Q: How does a nanobody grip a site where aromatic and aliphatic side chains lie among charges and exposed backbone? It has to cover the greasy groups without stranding the polar ones. The target is a MarR family transcriptional regulator from Cytophagales.

Target sequence: MTEQEFTILDELYFLTSYQDLSEAVGLEEAALLNSLKSLLEKKWIRCYKEADQELPYEDTDLEKDYARYYYLASKEGLLKHNQQ

Starting nanobody: QVQLQESGGGLVQAGGSLRLSCAASAANIRLDVVGWYRQAPGKERAAAAAALGDDPIRAADSVKGRFTISRDNAKNTVYLQMNSLKPEDTAVYYCAARSFEYRSSDYWGQGTQVTVSS

A: All structures and binding effects here come from a predictive model, not from measurement. Numbering runs sequentially along each chain, with no antibody scheme. At the start, the binder's V33, Y37, A96, R98, D106 and W108 surround F14 in a target loop.

Q: What does R58F do in CDR2?

A: R58 hydrogen-bonds to the backbone of target D10, forms a salt bridge with E11 and rests on Y13. Computed binding drops sharply with the mutation, and no reliable placement emerges. In this setting, the arginine's polar contacts may help anchor the binder.

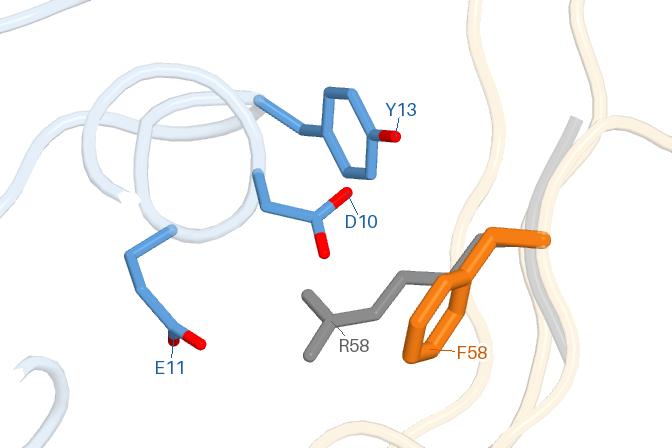
R58F is overlaid on the earlier pose near target D10, E11 and Y13, with the old side chain gray, the new one orange and target residues blue. The close-ups each come from a single predicted structure, whose polar contacts are dashed; a bond that most other predictions lack is treated as absent in the text.

Q: What about V33Y with G35I in CDR1?

A: V33 lies against target F14, which G35 only grazes. The pair is computed to be strongly unfavorable. The model cannot settle on a complex, perhaps because the added bulk fills the space F14 needs.

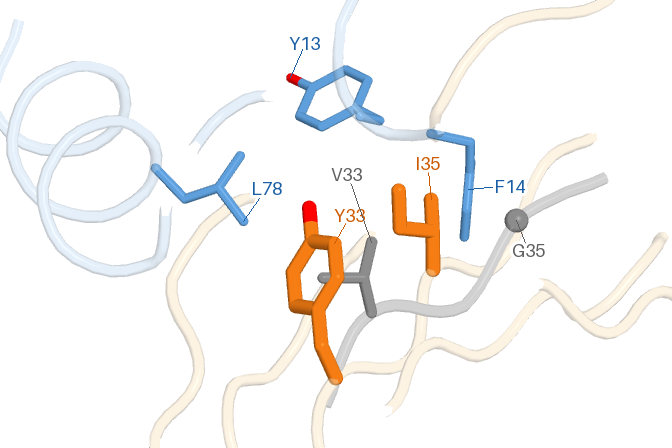
V33Y and G35I are shown with target Y13, F14 and L78.

Q: And A96Y with R98I in CDR3?

A: Both original residues touch target F14. R98 also contacts target L72, hydrogen-bonds to the backbone of Y13 and A73, and sits near the like-charged R46. Computed binding falls steeply, leaving the pose uncertain. Tyrosine may crowd F14, but the two effects cannot be separated.

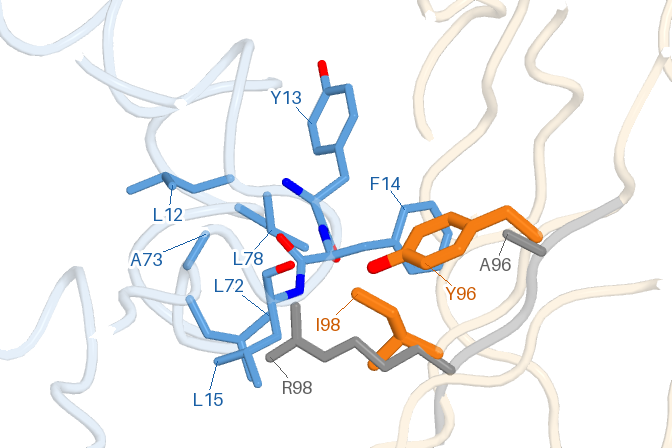
A96Y and R98I are overlaid on the earlier pose beside target Y13, F14, L72 and A73.

Q: How does R98V with Y102R fare?

A: R98 has those same contacts, while Y102, also in CDR3, has no lasting partner. Computed binding goes up, making this design the incumbent, the best so far and the base for further mutations.

V98 keeps the contact with target F14, and R102 only brushes target R46. Binder S105 gains contacts with target L15 and Y48, although R58 leaves target Y13, D106 leaves target F14, and binder R30 nears the like-charged target K75. Removing a positive charge from the hydrophobic patch may outweigh the lost hydrogen bonds, but neither mutation can take sole credit.

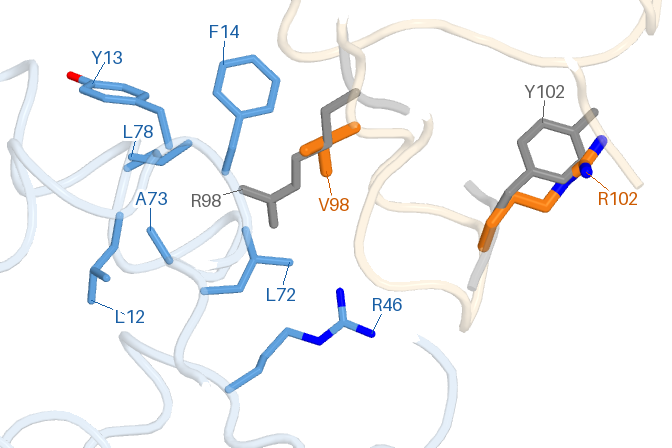
R98V and Y102R appear with target Y13, F14, R46 and L72.

Q: What happens with R58Y and S105P?

A: R58 bonds to the backbone of target D10. S105, in CDR3, touches target L15 and Y48 and hydrogen-bonds to the A51 backbone through both its side chain and its own backbone. The result is computed to be very unfavorable, with no dependable pose. Proline lacks both the hydroxyl and the backbone NH, a plausible cause, though R58Y may contribute.

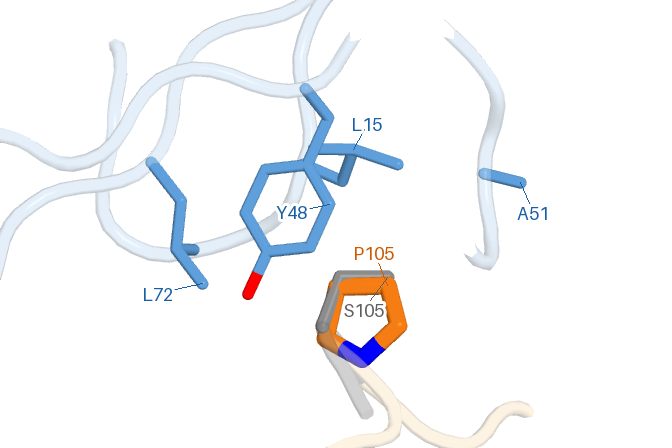
S105P is shown among target L15, Y48 and A51.

Q: And I57Q with S105M?

A: I57, in CDR2, leans on target Y13, and S105 sits against target L15, Y48 and A51. Computed binding goes far down, and the binder's position is unresolved. Glutamine may be too polar for the ring, or methionine too long for serine's place.

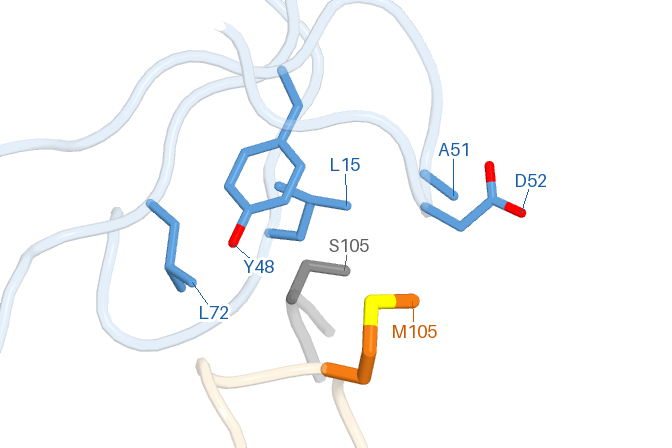
S105M is drawn with target L15, Y48, A51 and D52.

Q: What does V33A do?

A: In the incumbent, V33 touches both target Y13 and F14. Trimming it is computed to be highly unfavorable, and no convincing complex forms. Alanine probably leaves a gap beside the two rings.

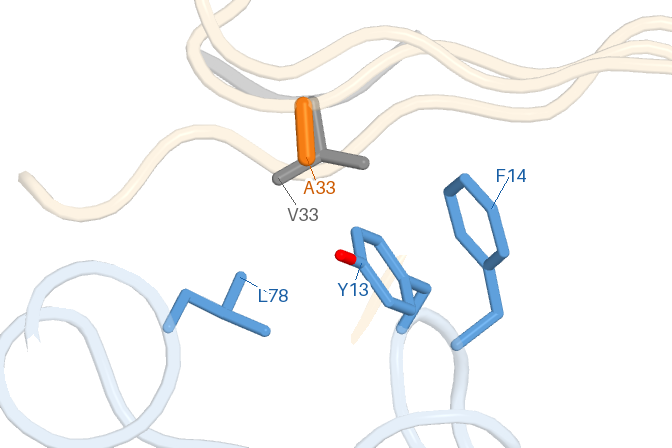
V33A appears beside target Y13, F14 and L78.

Q: How about F100Y with S105Y?

A: F100, in CDR3, lies on K75 and L78 of a target helix, while S105 holds the backbone of target A51. Computed binding declines greatly. Y100 bonds to the backbone of target A73 and touches S74 and K75, but loses L78. Y105 keeps only target Y48. Although CDR2 gains contacts, V33 loses target Y13 and F14, suggesting that the larger side chains disturb the central fit.

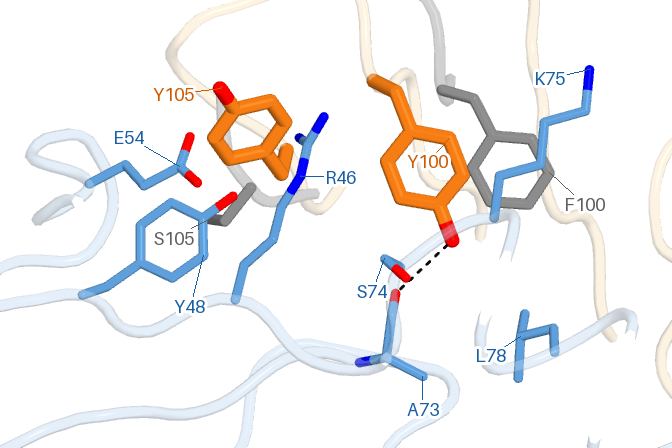
F100Y and S105Y are shown with target Y48, A73, S74, K75 and L78.

Q: What comes of I57V?

A: I57 rests against target Y13. The shorter side chain is computed to be favorable, and the mutation joins the incumbent. Valine touches the same ring, so the contacts do not explain the gain.

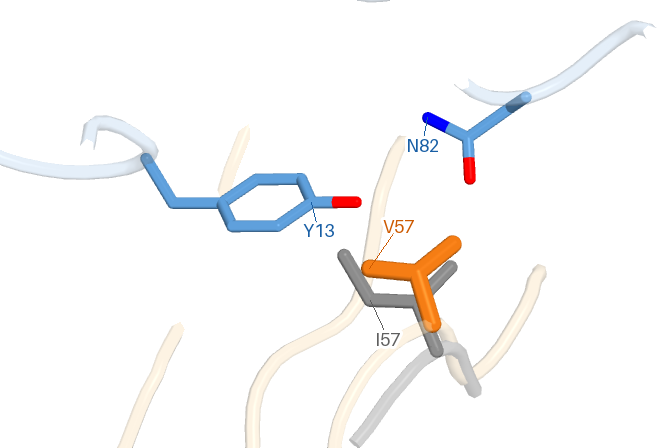
I57V is drawn beside target Y13 and N82.

Q: What about D55V with R58F?

A: D55, in CDR2, has no stable target contact, and R58 engages target E11 and the D10 backbone. Computed binding is essentially unchanged, so the incumbent stays. Neither new residue finds a steady partner. The arginine's polar contacts seem more dispensable here than at the start, whether because of D55V or the mutations already adopted.

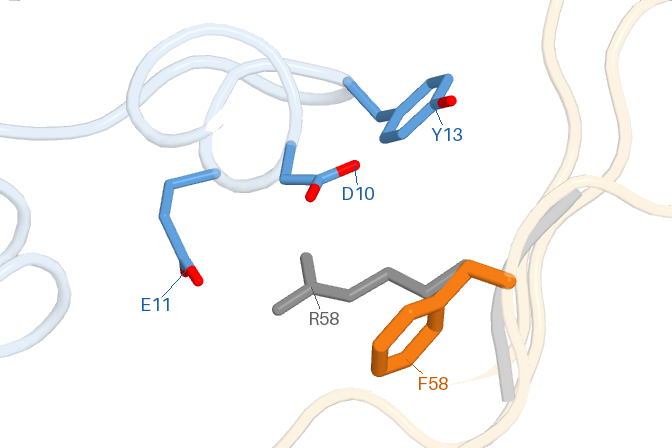
R58F appears with target D10, E11 and Y13.

Q: And V57Y with F100L?

A: V57 contacts target Y13, and F100 covers target K75 and L78. Together the mutations send computed binding sharply down, without a trustworthy pose. Tyrosine may be too large at 57, or leucine may cover the helix poorly.

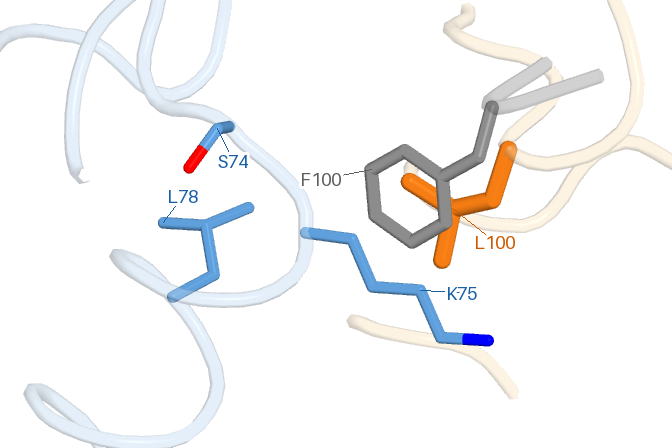
F100L is overlaid on the earlier pose near target S74, K75 and L78.

Q: What do S105K and D106I do?

A: These CDR3 neighbors hydrogen-bond to the target backbone, S105 at A51 and D106 at L15. Replacing both is computed to be strongly unfavorable, and the model finds no clear arrangement. Losing two short polar side chains that reach the backbone is a likely cause.

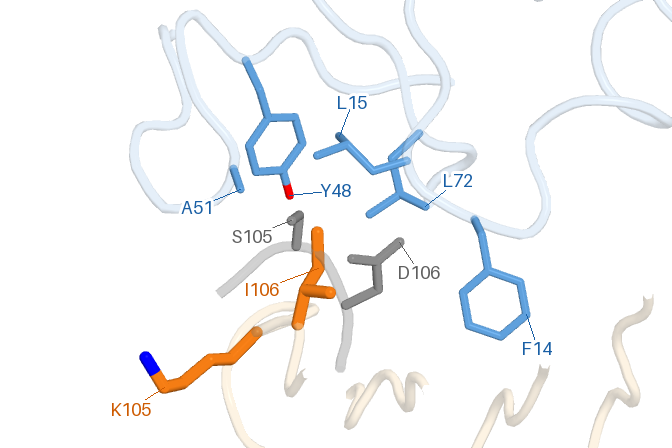
S105K and D106I are shown with target F14, L15, Y48 and A51.

Q: How does S105N fare?

A: Serine fits against target L15 and Y48 while bonding to A51. Computed binding falls a long way. Asparagine retains those partners and a hydrogen bond to A51, and binder R103 gains a backbone hydrogen bond to target R46. However, the backbone-to-backbone bond with A51 disappears, so that close pairing may require a very small residue.

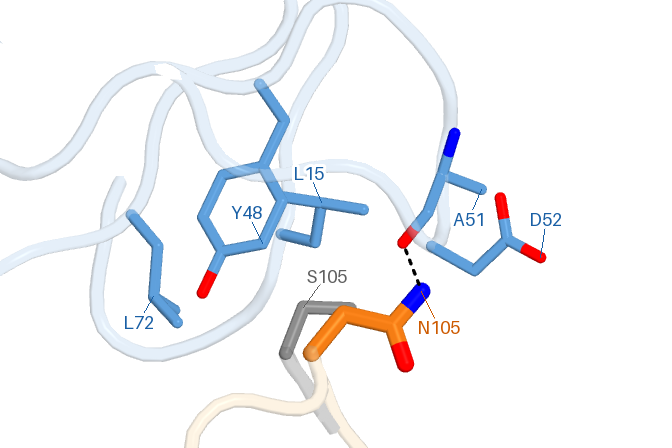
S105N is drawn among target L15, Y48 and A51.

Q: What about A50G in CDR2?

A: A50 makes only glancing contact with target F14. Computed binding goes down. Glycine has no steady contact, and removing the methyl may leave a small cavity or loosen the backbone.

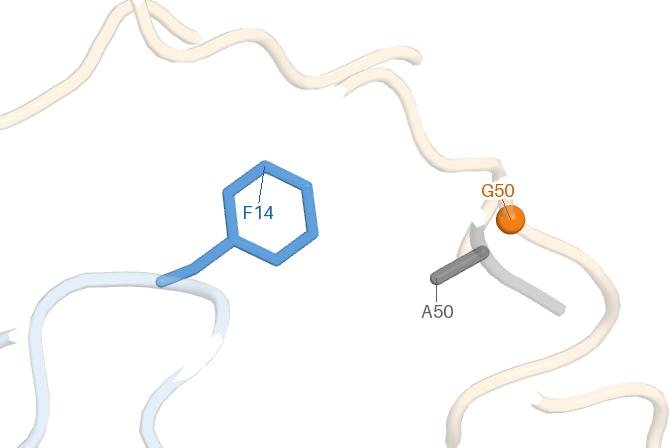
A50G appears next to target F14.

Q: And D106L?

A: D106 hydrogen-bonds to the backbone of target L15. The swap is computed to be very unfavorable. Leucine settles against target L15 and Y48, and the binder shifts: target F14 meets binder A47 and A50 instead of A96 and V98, while S105 loses target L15. The aspartate's bond probably helps keep the interface in register.

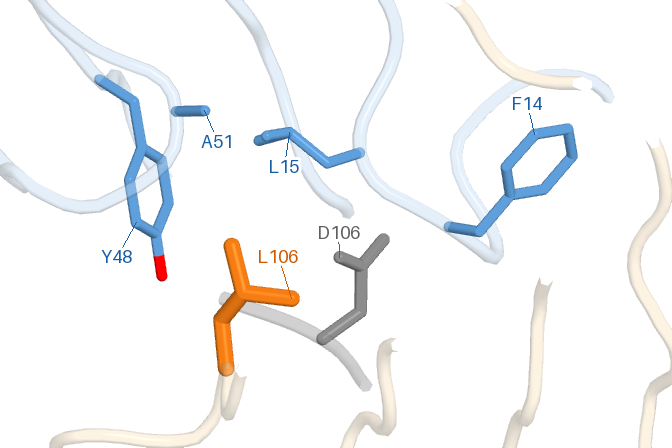
D106L is shown with target F14, L15, Y48 and A51.

Q: What happens when A50G and R58F are combined?

A: A50 skims target F14, and R58 bonds to target D10 and E11. Computed binding rises, and this design becomes the incumbent. G50 still has no steady partner, but F58 now lies against both target Y13 and F14. Since A50G alone lowers computed binding, and R58F brings no gain in either design that retains A50, the mutations appear to cooperate. Removing the methyl plausibly lets the phenyl ring reach the aromatic pair.

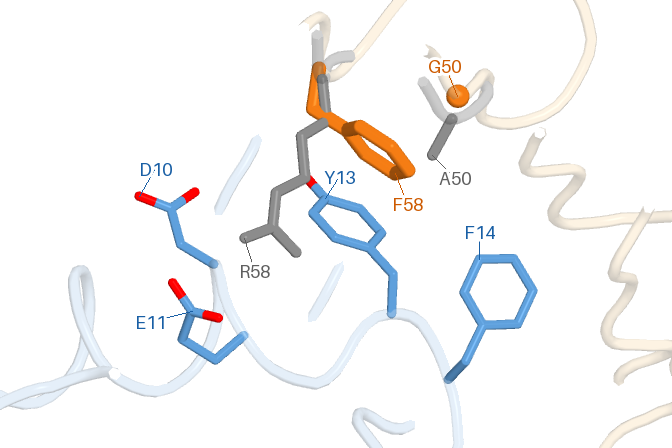
A50G and R58F are drawn with target D10, E11, Y13 and F14.

Q: Which design is best overall?

A: That one, carrying A50G, I57V, R58F, R98V and Y102R. Its computed binding is far above that of the start, and its interface is predicted with confidence.

Final sequence: QVQLQESGGGLVQAGGSLRLSCAASAANIRLDVVGWYRQAPGKERAAAAGALGDDPVFAADSVKGRFTISRDNAKNTVYLQMNSLKPEDTAVYYCAAVSFERRSSDYWGQGTQVTVSS

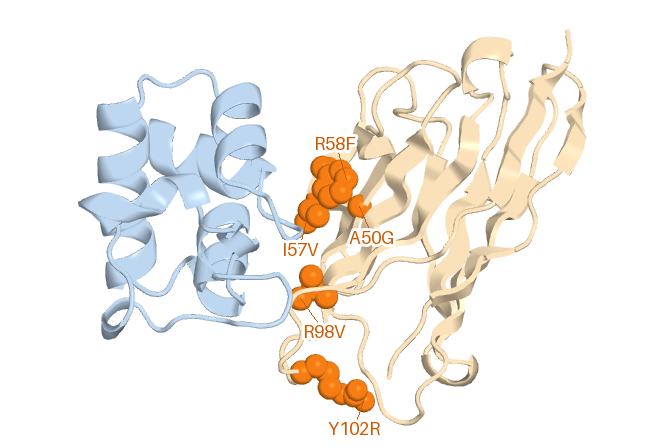
The whole final complex shows the target in pale blue and the binder in pale orange, with side chains that differ from the start as orange spheres.

Q: What does this target want from a binder?

A: The predictions favor a fitted hydrophobic cradle for target Y13 and F14. It is built from the binder's compact V33, V57, A96 and V98 and aromatic Y37 and W108, plus F58 when paired with G50. Binder F100 and L52 cover the nearby target helix around L78. Along the other edge, the predictions favor short polar side chains, serine at 105 and aspartate at 106, bonded to the target backbone.

They disfavor enlarging 105, making 106 hydrophobic or shrinking 33. Designs with tyrosine at 33, 57 or 96 also fare poorly, though each carries a second mutation. Positions 50 and 58 are best judged together, because a mutation computed to be unfavorable alone can be favorable with the right partner.